The target was an acetyltransferase from Leptonema illini.

Target sequence: MMQDSEIHLLKRMQKACEEAVLEGYEDAKLSGLCHEGAWECAVERLRGLKPAELLKEWQADEVHPS

Starting nanobody, numbered sequentially along the chain: QVQLVETGGGSVQAGDSLTLSCAASERISDFFYMGWYRQVPGKEREPVAALFSSGGRTNYADSVEGRFTISRDNAKNTMYLRMSSLKPEDTAVYYCAAKLKLPSGRYRAYWGQGTQVTVSS

All structures and binding outcomes described here were computed, not measured.

## Design 1: Arg108Tyr

Arg108Tyr, in the nanobody's CDR3 loop, was predicted to impair binding severely. Arg108 had only grazed the target's Glu57, yet the variant could not be placed on the target with confidence. So slight a contact did not explain the loss. The starting design remained the running best.

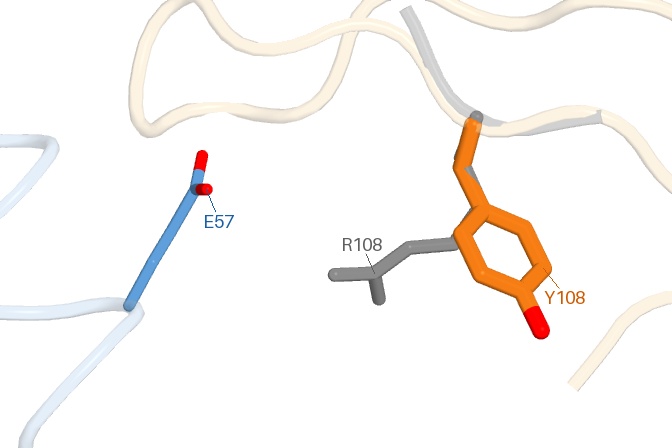
Arg108Tyr laid onto the earlier pose near Glu57, with the old side chain gray, the new one orange and target residues blue. The close-ups each come from a single predicted structure, whose polar contacts are dashed; some don't hold up in repeat predictions, and the text doesn't count them.

## Design 2: Lys99Leu and Ser104Gly

Together, Lys99Leu and Ser104Gly in CDR3 made a far poorer predicted binder. Lys99 had formed a salt bridge with target Asp27. Ser104 had hydrogen-bonded to target Glu57 and, backbone to backbone, to Lys50. No reliable pose emerged, perhaps because leucine lacked the charge, glycine loosened the loop, or both.

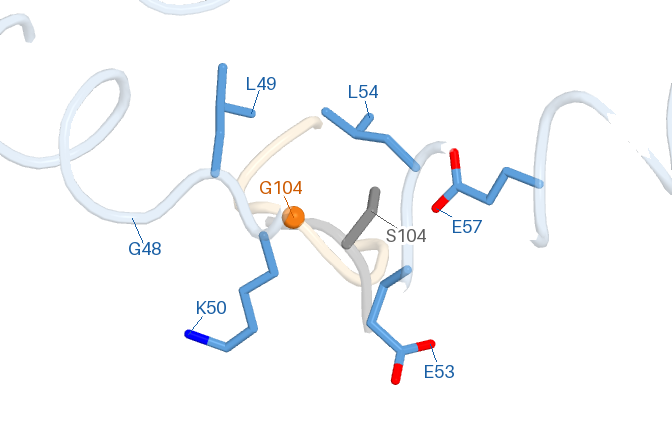
Ser104Gly overlaid on the earlier pose, with target Lys50, Glu53, Leu54 and Glu57.

## Design 3: Arg106Thr and Tyr107Gln

The CDR3 replacements Arg106Thr and Tyr107Gln greatly impaired predicted binding. Arg106 had made salt bridges with target Glu19 and Glu57 and rested against Leu54, while Tyr107 lay against target Arg45. The smaller side chains may have been unable to reach these partners, but the modelled complex was too uncertain to tell.

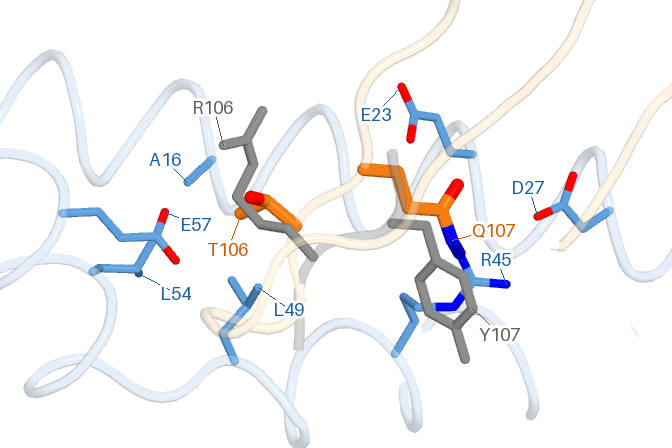
Arg106Thr and Tyr107Gln among target residues including Arg45, Leu54 and Glu57.

## Design 4: Ser104Leu

With Ser104Leu, the nanobody was a much poorer predicted binder. Serine had nestled against target Glu53, Leu54 and Glu57, whereas the variant found no convincing position. Leucine, which cannot hydrogen-bond through its side chain, was probably too bulky for this close approach.

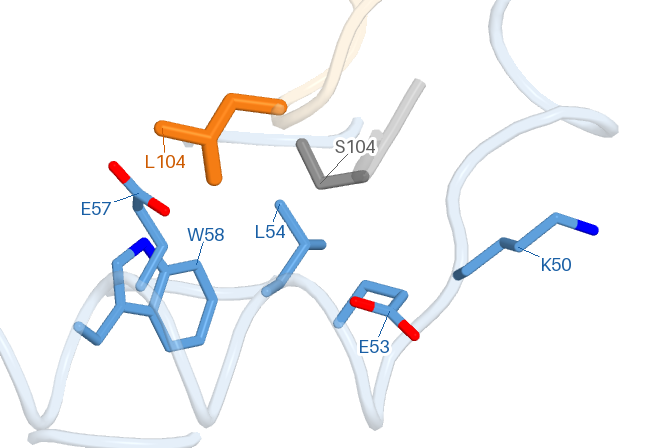
Ser104Leu beside target Lys50, Glu53, Leu54, Glu57 and Trp58.

## Design 5: Tyr107Asp

Tyr107Asp was predicted to impair binding sharply. The tyrosine had lain against target Arg45, and without it the pose became unreliable. Although aspartate could in principle pair with arginine, the result suggested that a broad aromatic surface suited this site better than a short acidic group.

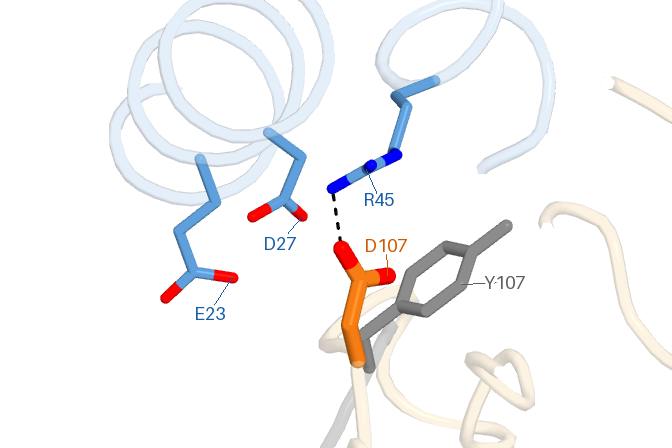
Tyr107Asp with target Glu23, Asp27 and Arg45.

## Design 6: Pro103Gly

Pro103Gly, in CDR3, gave a far poorer predicted binder. Proline had rested on target Glu53; the glycine variant had no dependable placement. Because proline restricts the backbone and glycine frees it, the replacement may have unsettled the loop around the neighbouring Ser104.

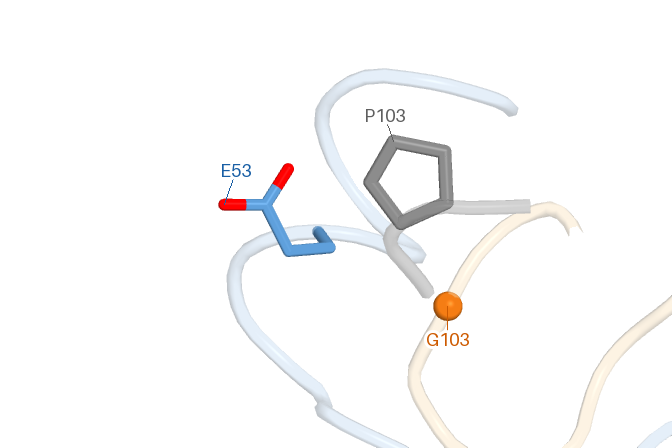
Pro103Gly superimposed on the earlier pose beside target Glu53.

## Design 7: Leu102His and Pro103Glu

Combining Leu102His with Pro103Glu impaired predicted binding. The original residues had leaned on target Glu57 and Glu53, respectively, and the new contacts could not be assigned with confidence. Glutamate may have been repelled by this acidic helix, though its effect could not be separated from that of histidine.

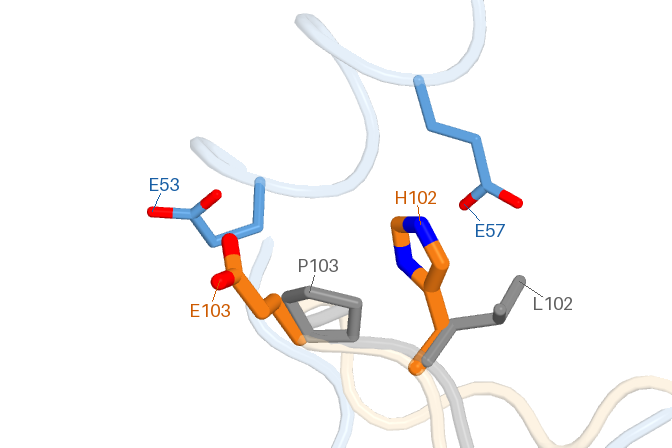
Leu102His and Pro103Glu near target Glu53 and Glu57.

## Design 8: Ala50Tyr and Arg106Tyr

Ala50Tyr in CDR2 and Arg106Tyr in CDR3 produced a better predicted binder. Tyr50 kept alanine's contact with target Leu30. Tyr106 gave up arginine's salt bridges but hydrogen-bonded to target Glu19 and lay against Ala16 as well as Leu54, a mixed patch that plausibly suited a ring tipped with a hydroxyl.

Elsewhere, binder Arg57 gained a hydrogen bond to the backbone of target Ser31, Lys99 a salt bridge to target Glu23, and Ser104 a backbone hydrogen bond to target Glu57. Binder Tyr33, Pro47 and Asn59 lost their packing against Leu30. Neither replacement could be credited alone, and both were carried forward in the new running best.

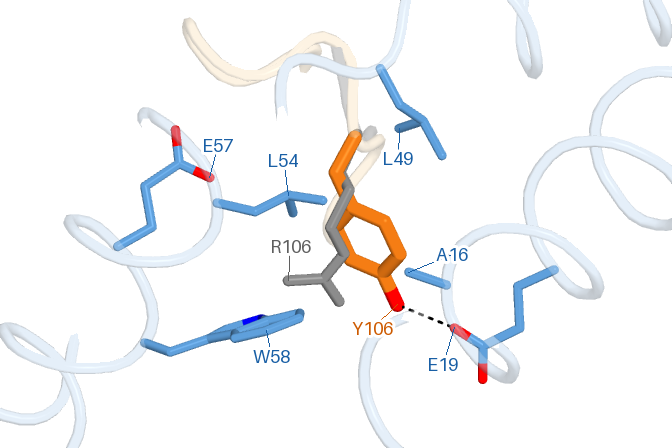
Arg106Tyr among target residues including Ala16, Glu19, Leu54 and Glu57.

## Design 9: Pro103His and Tyr106Met

The design carrying Pro103His and Tyr106Met was a poorer predicted binder than the running best. Histidine, like proline in this background, only brushed the target. Methionine contacted target Ala16, Glu19, Leu49 and Leu54 but lacked the hydrogen bond to Glu19. Also lost were Ser104's backbone bond to target Glu57 and a salt bridge between binder Arg108 and target Asp61. The added packing apparently did not compensate.

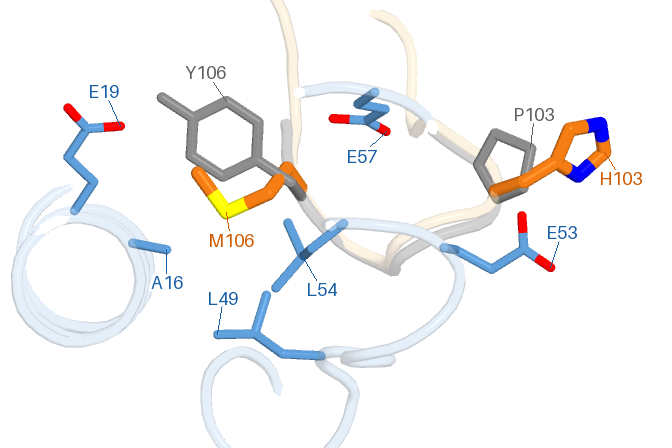
Pro103His and Tyr106Met with target Ala16, Glu19, Leu49, Glu53 and Leu54.

## Design 10: Lys99Leu and Ser104Gly

Applied to the new running best, Lys99Leu and Ser104Gly were again predicted to impair binding severely. Lys99 had by now bridged target Glu23 and Asp27, and Ser104 still bonded to target Lys50 and Glu57. The variant lacked a credible pose, suggesting that at least one of these anchors remained important.

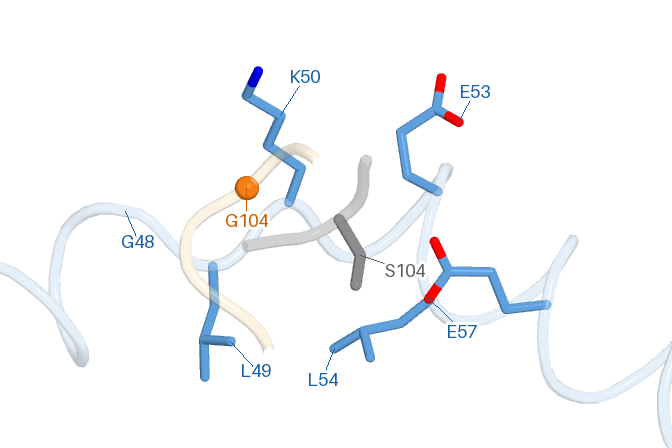
Ser104Gly laid onto the earlier pose among target Lys50, Glu53, Leu54 and Glu57.

## Design 11: Tyr107Gln and Arg108Met

Tyr107Gln with Arg108Met yielded a much poorer predicted binder. The pair removed both the ring against target Arg45 and the charge paired with target Asp61. Either loss might have accounted for the uncertain placement that followed.

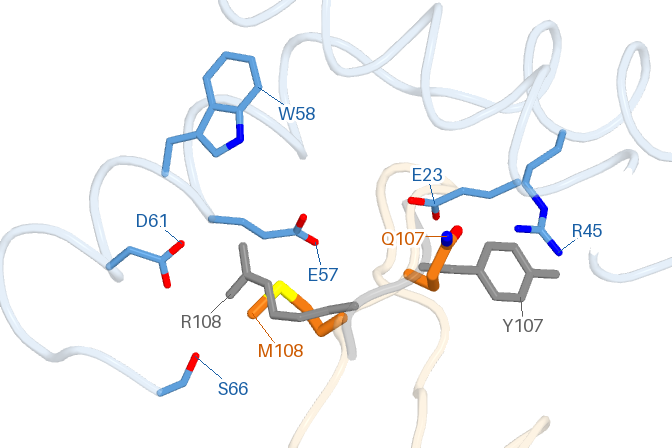
Tyr107Gln and Arg108Met overlaid on the earlier pose near target Glu23, Arg45, Glu57 and Asp61.

## Design 12: Tyr106Leu

On its own, Tyr106Leu was predicted to impair binding. Leucine settled against target Ala20, Leu49 and Leu54, and binder Pro103 gained packing against target Glu53, but the Ala16 contact and Glu19 hydrogen bond disappeared. As with methionine, hydrophobic contact seemed an incomplete substitute for tyrosine's reach and hydroxyl.

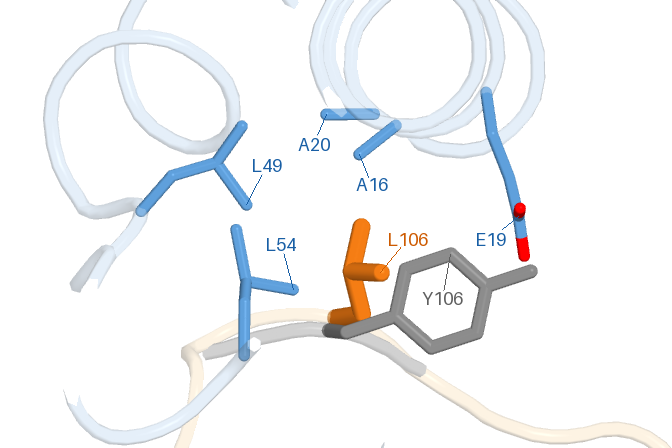
Tyr106Leu beside target Ala16, Glu19, Ala20, Leu49 and Leu54.

## Design 13: Arg108Gly

Arg108Gly made the nanobody a far poorer predicted binder. Glycine could not maintain the salt bridge to target Asp61, and no trustworthy complex was obtained. Lost charge was a plausible cause, shared with the tyrosine and methionine variants, although this bridge had not appeared in the starting design.

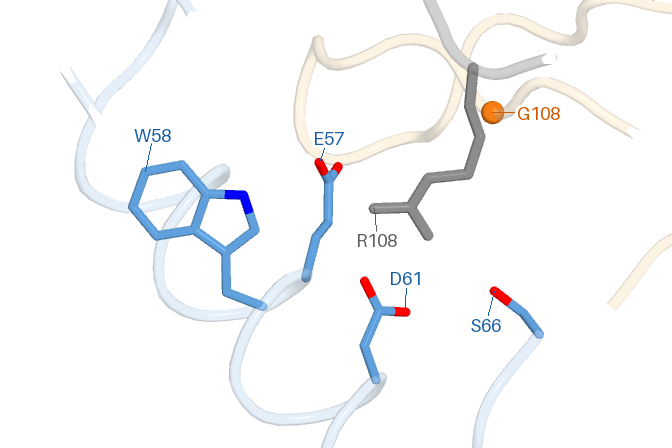
Arg108Gly superimposed on the earlier pose with target Glu57, Trp58, Asp61 and Ser66.

## Design 14: Leu102Tyr

Leu102Tyr strongly impaired predicted binding. Leucine had sat against target Glu57, whereas the tyrosine variant could not be positioned reliably. Like histidine earlier, a rigid, more polar ring may have fitted this site poorly.

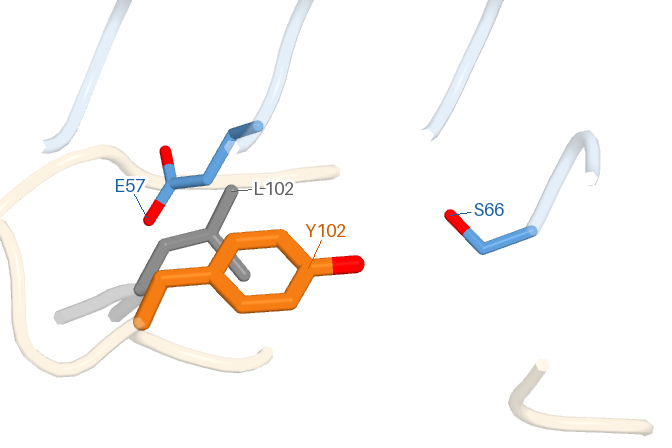
Leu102Tyr laid onto the earlier pose near target Glu57 and Ser66.

## Design 15: Pro103Gly

Pro103Gly, repeated on the running best, once more gave a far poorer predicted binder. Proline had only skimmed target Lys50, Glu53 and Glu57, so contacts did not explain why the pose became uncertain. A role in holding the loop's shape seemed more likely.

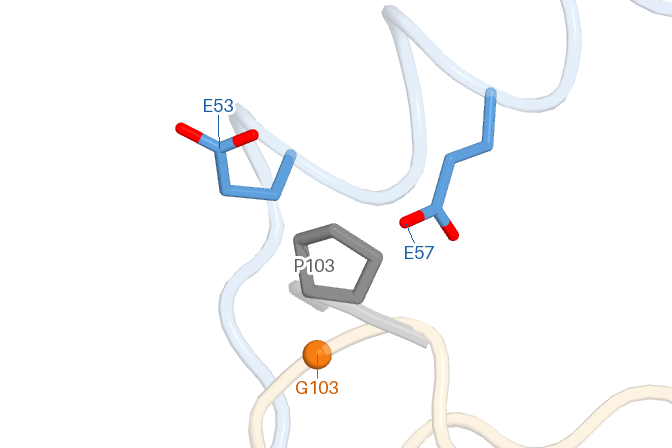
Pro103Gly overlaid on the earlier pose beside target Glu53 and Glu57.

## Design 16: Phe52Gln

Phe52Gln, in CDR2, left predicted binding about the same. Phenylalanine had covered target Leu30 and Ser31, while glutamine scarcely reached Ser31. Binder Pro47 regained its contact with Leu30, and binder Phe32 lost its own with target Asp27. The ring appeared dispensable, but the replacement was not kept.

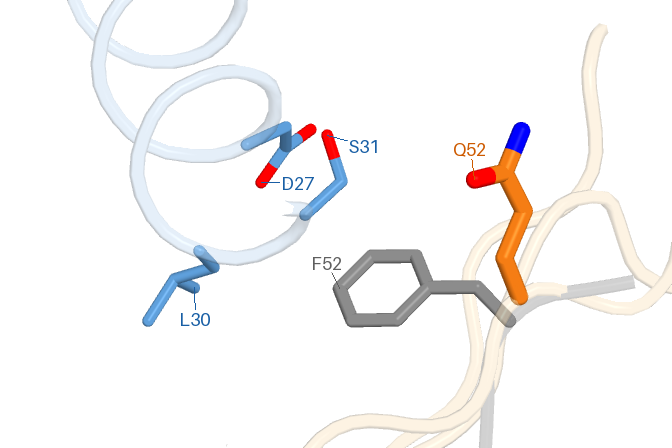
Phe52Gln with target Asp27, Leu30 and Ser31.

## Design 17: Tyr50Phe

Tyr50Phe was predicted to improve binding. The ring stayed against target Leu30, binder Pro47 and Asn59 resumed packing there, and binder Tyr33 gained contact with target Asp27. Removing the hydroxyl probably let the binder close more snugly around the nonpolar leucine. This design became the running best.

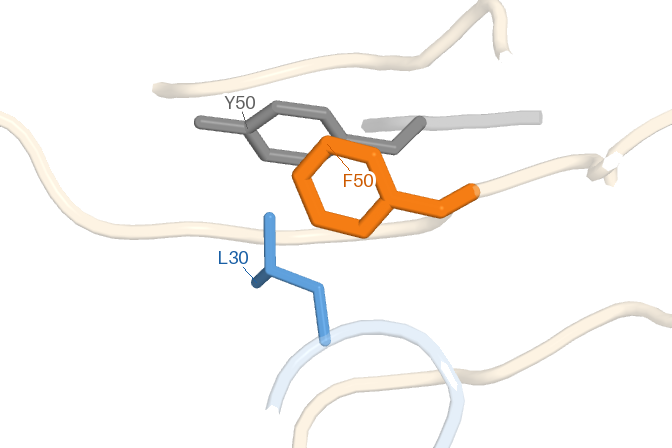
Tyr50Phe beside target Leu30.

## What the predictions favored

The best design overall carried Ala50Phe and Arg106Tyr. It was a far better predicted binder than the start, although its interface was modelled with only moderate confidence.

Final sequence: QVQLVETGGGSVQAGDSLTLSCAASERISDFFYMGWYRQVPGKEREPVAFLFSSGGRTNYADSVEGRFTISRDNAKNTMYLRMSSLKPEDTAVYYCAAKLKLPSGYYRAYWGQGTQVTVSS

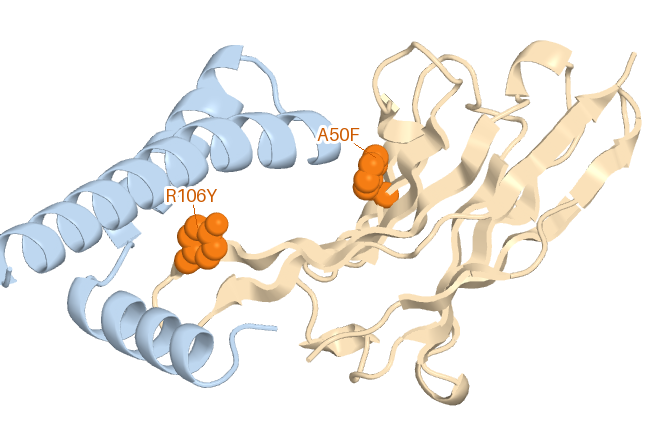
The final complex, with the target pale blue, the binder pale orange and the Ala50Phe and Arg106Tyr side chains as orange spheres.

Around target Leu30, the predictions favored nonpolar packing, with phenylalanine preferred to tyrosine at binder position 50. Binder Tyr33, Pro47, Phe52 and Asn59 completed this patch, though position 52 tolerated glutamine.

Along the target's acidic helices, they favored a CDR3 with specific side chains. Tyrosine at 106, combining packing with a hydrogen bond to target Glu19, outperformed leucine. The preferred loop also kept leucine at 102, rigid proline at 103, small polar serine at 104, and an aromatic ring at 107 against target Arg45. Positive charges faced target acids, with Arg108 at Asp61 and Lys99 at Glu23 and Asp27, although Lys99 was never replaced alone.

The changes to avoid, by these predictions, were glycine within this loop, a polar ring at 102, bulk at 104, a purely hydrophobic side chain at 106, and loss of the ring at 107 or the charge at 108.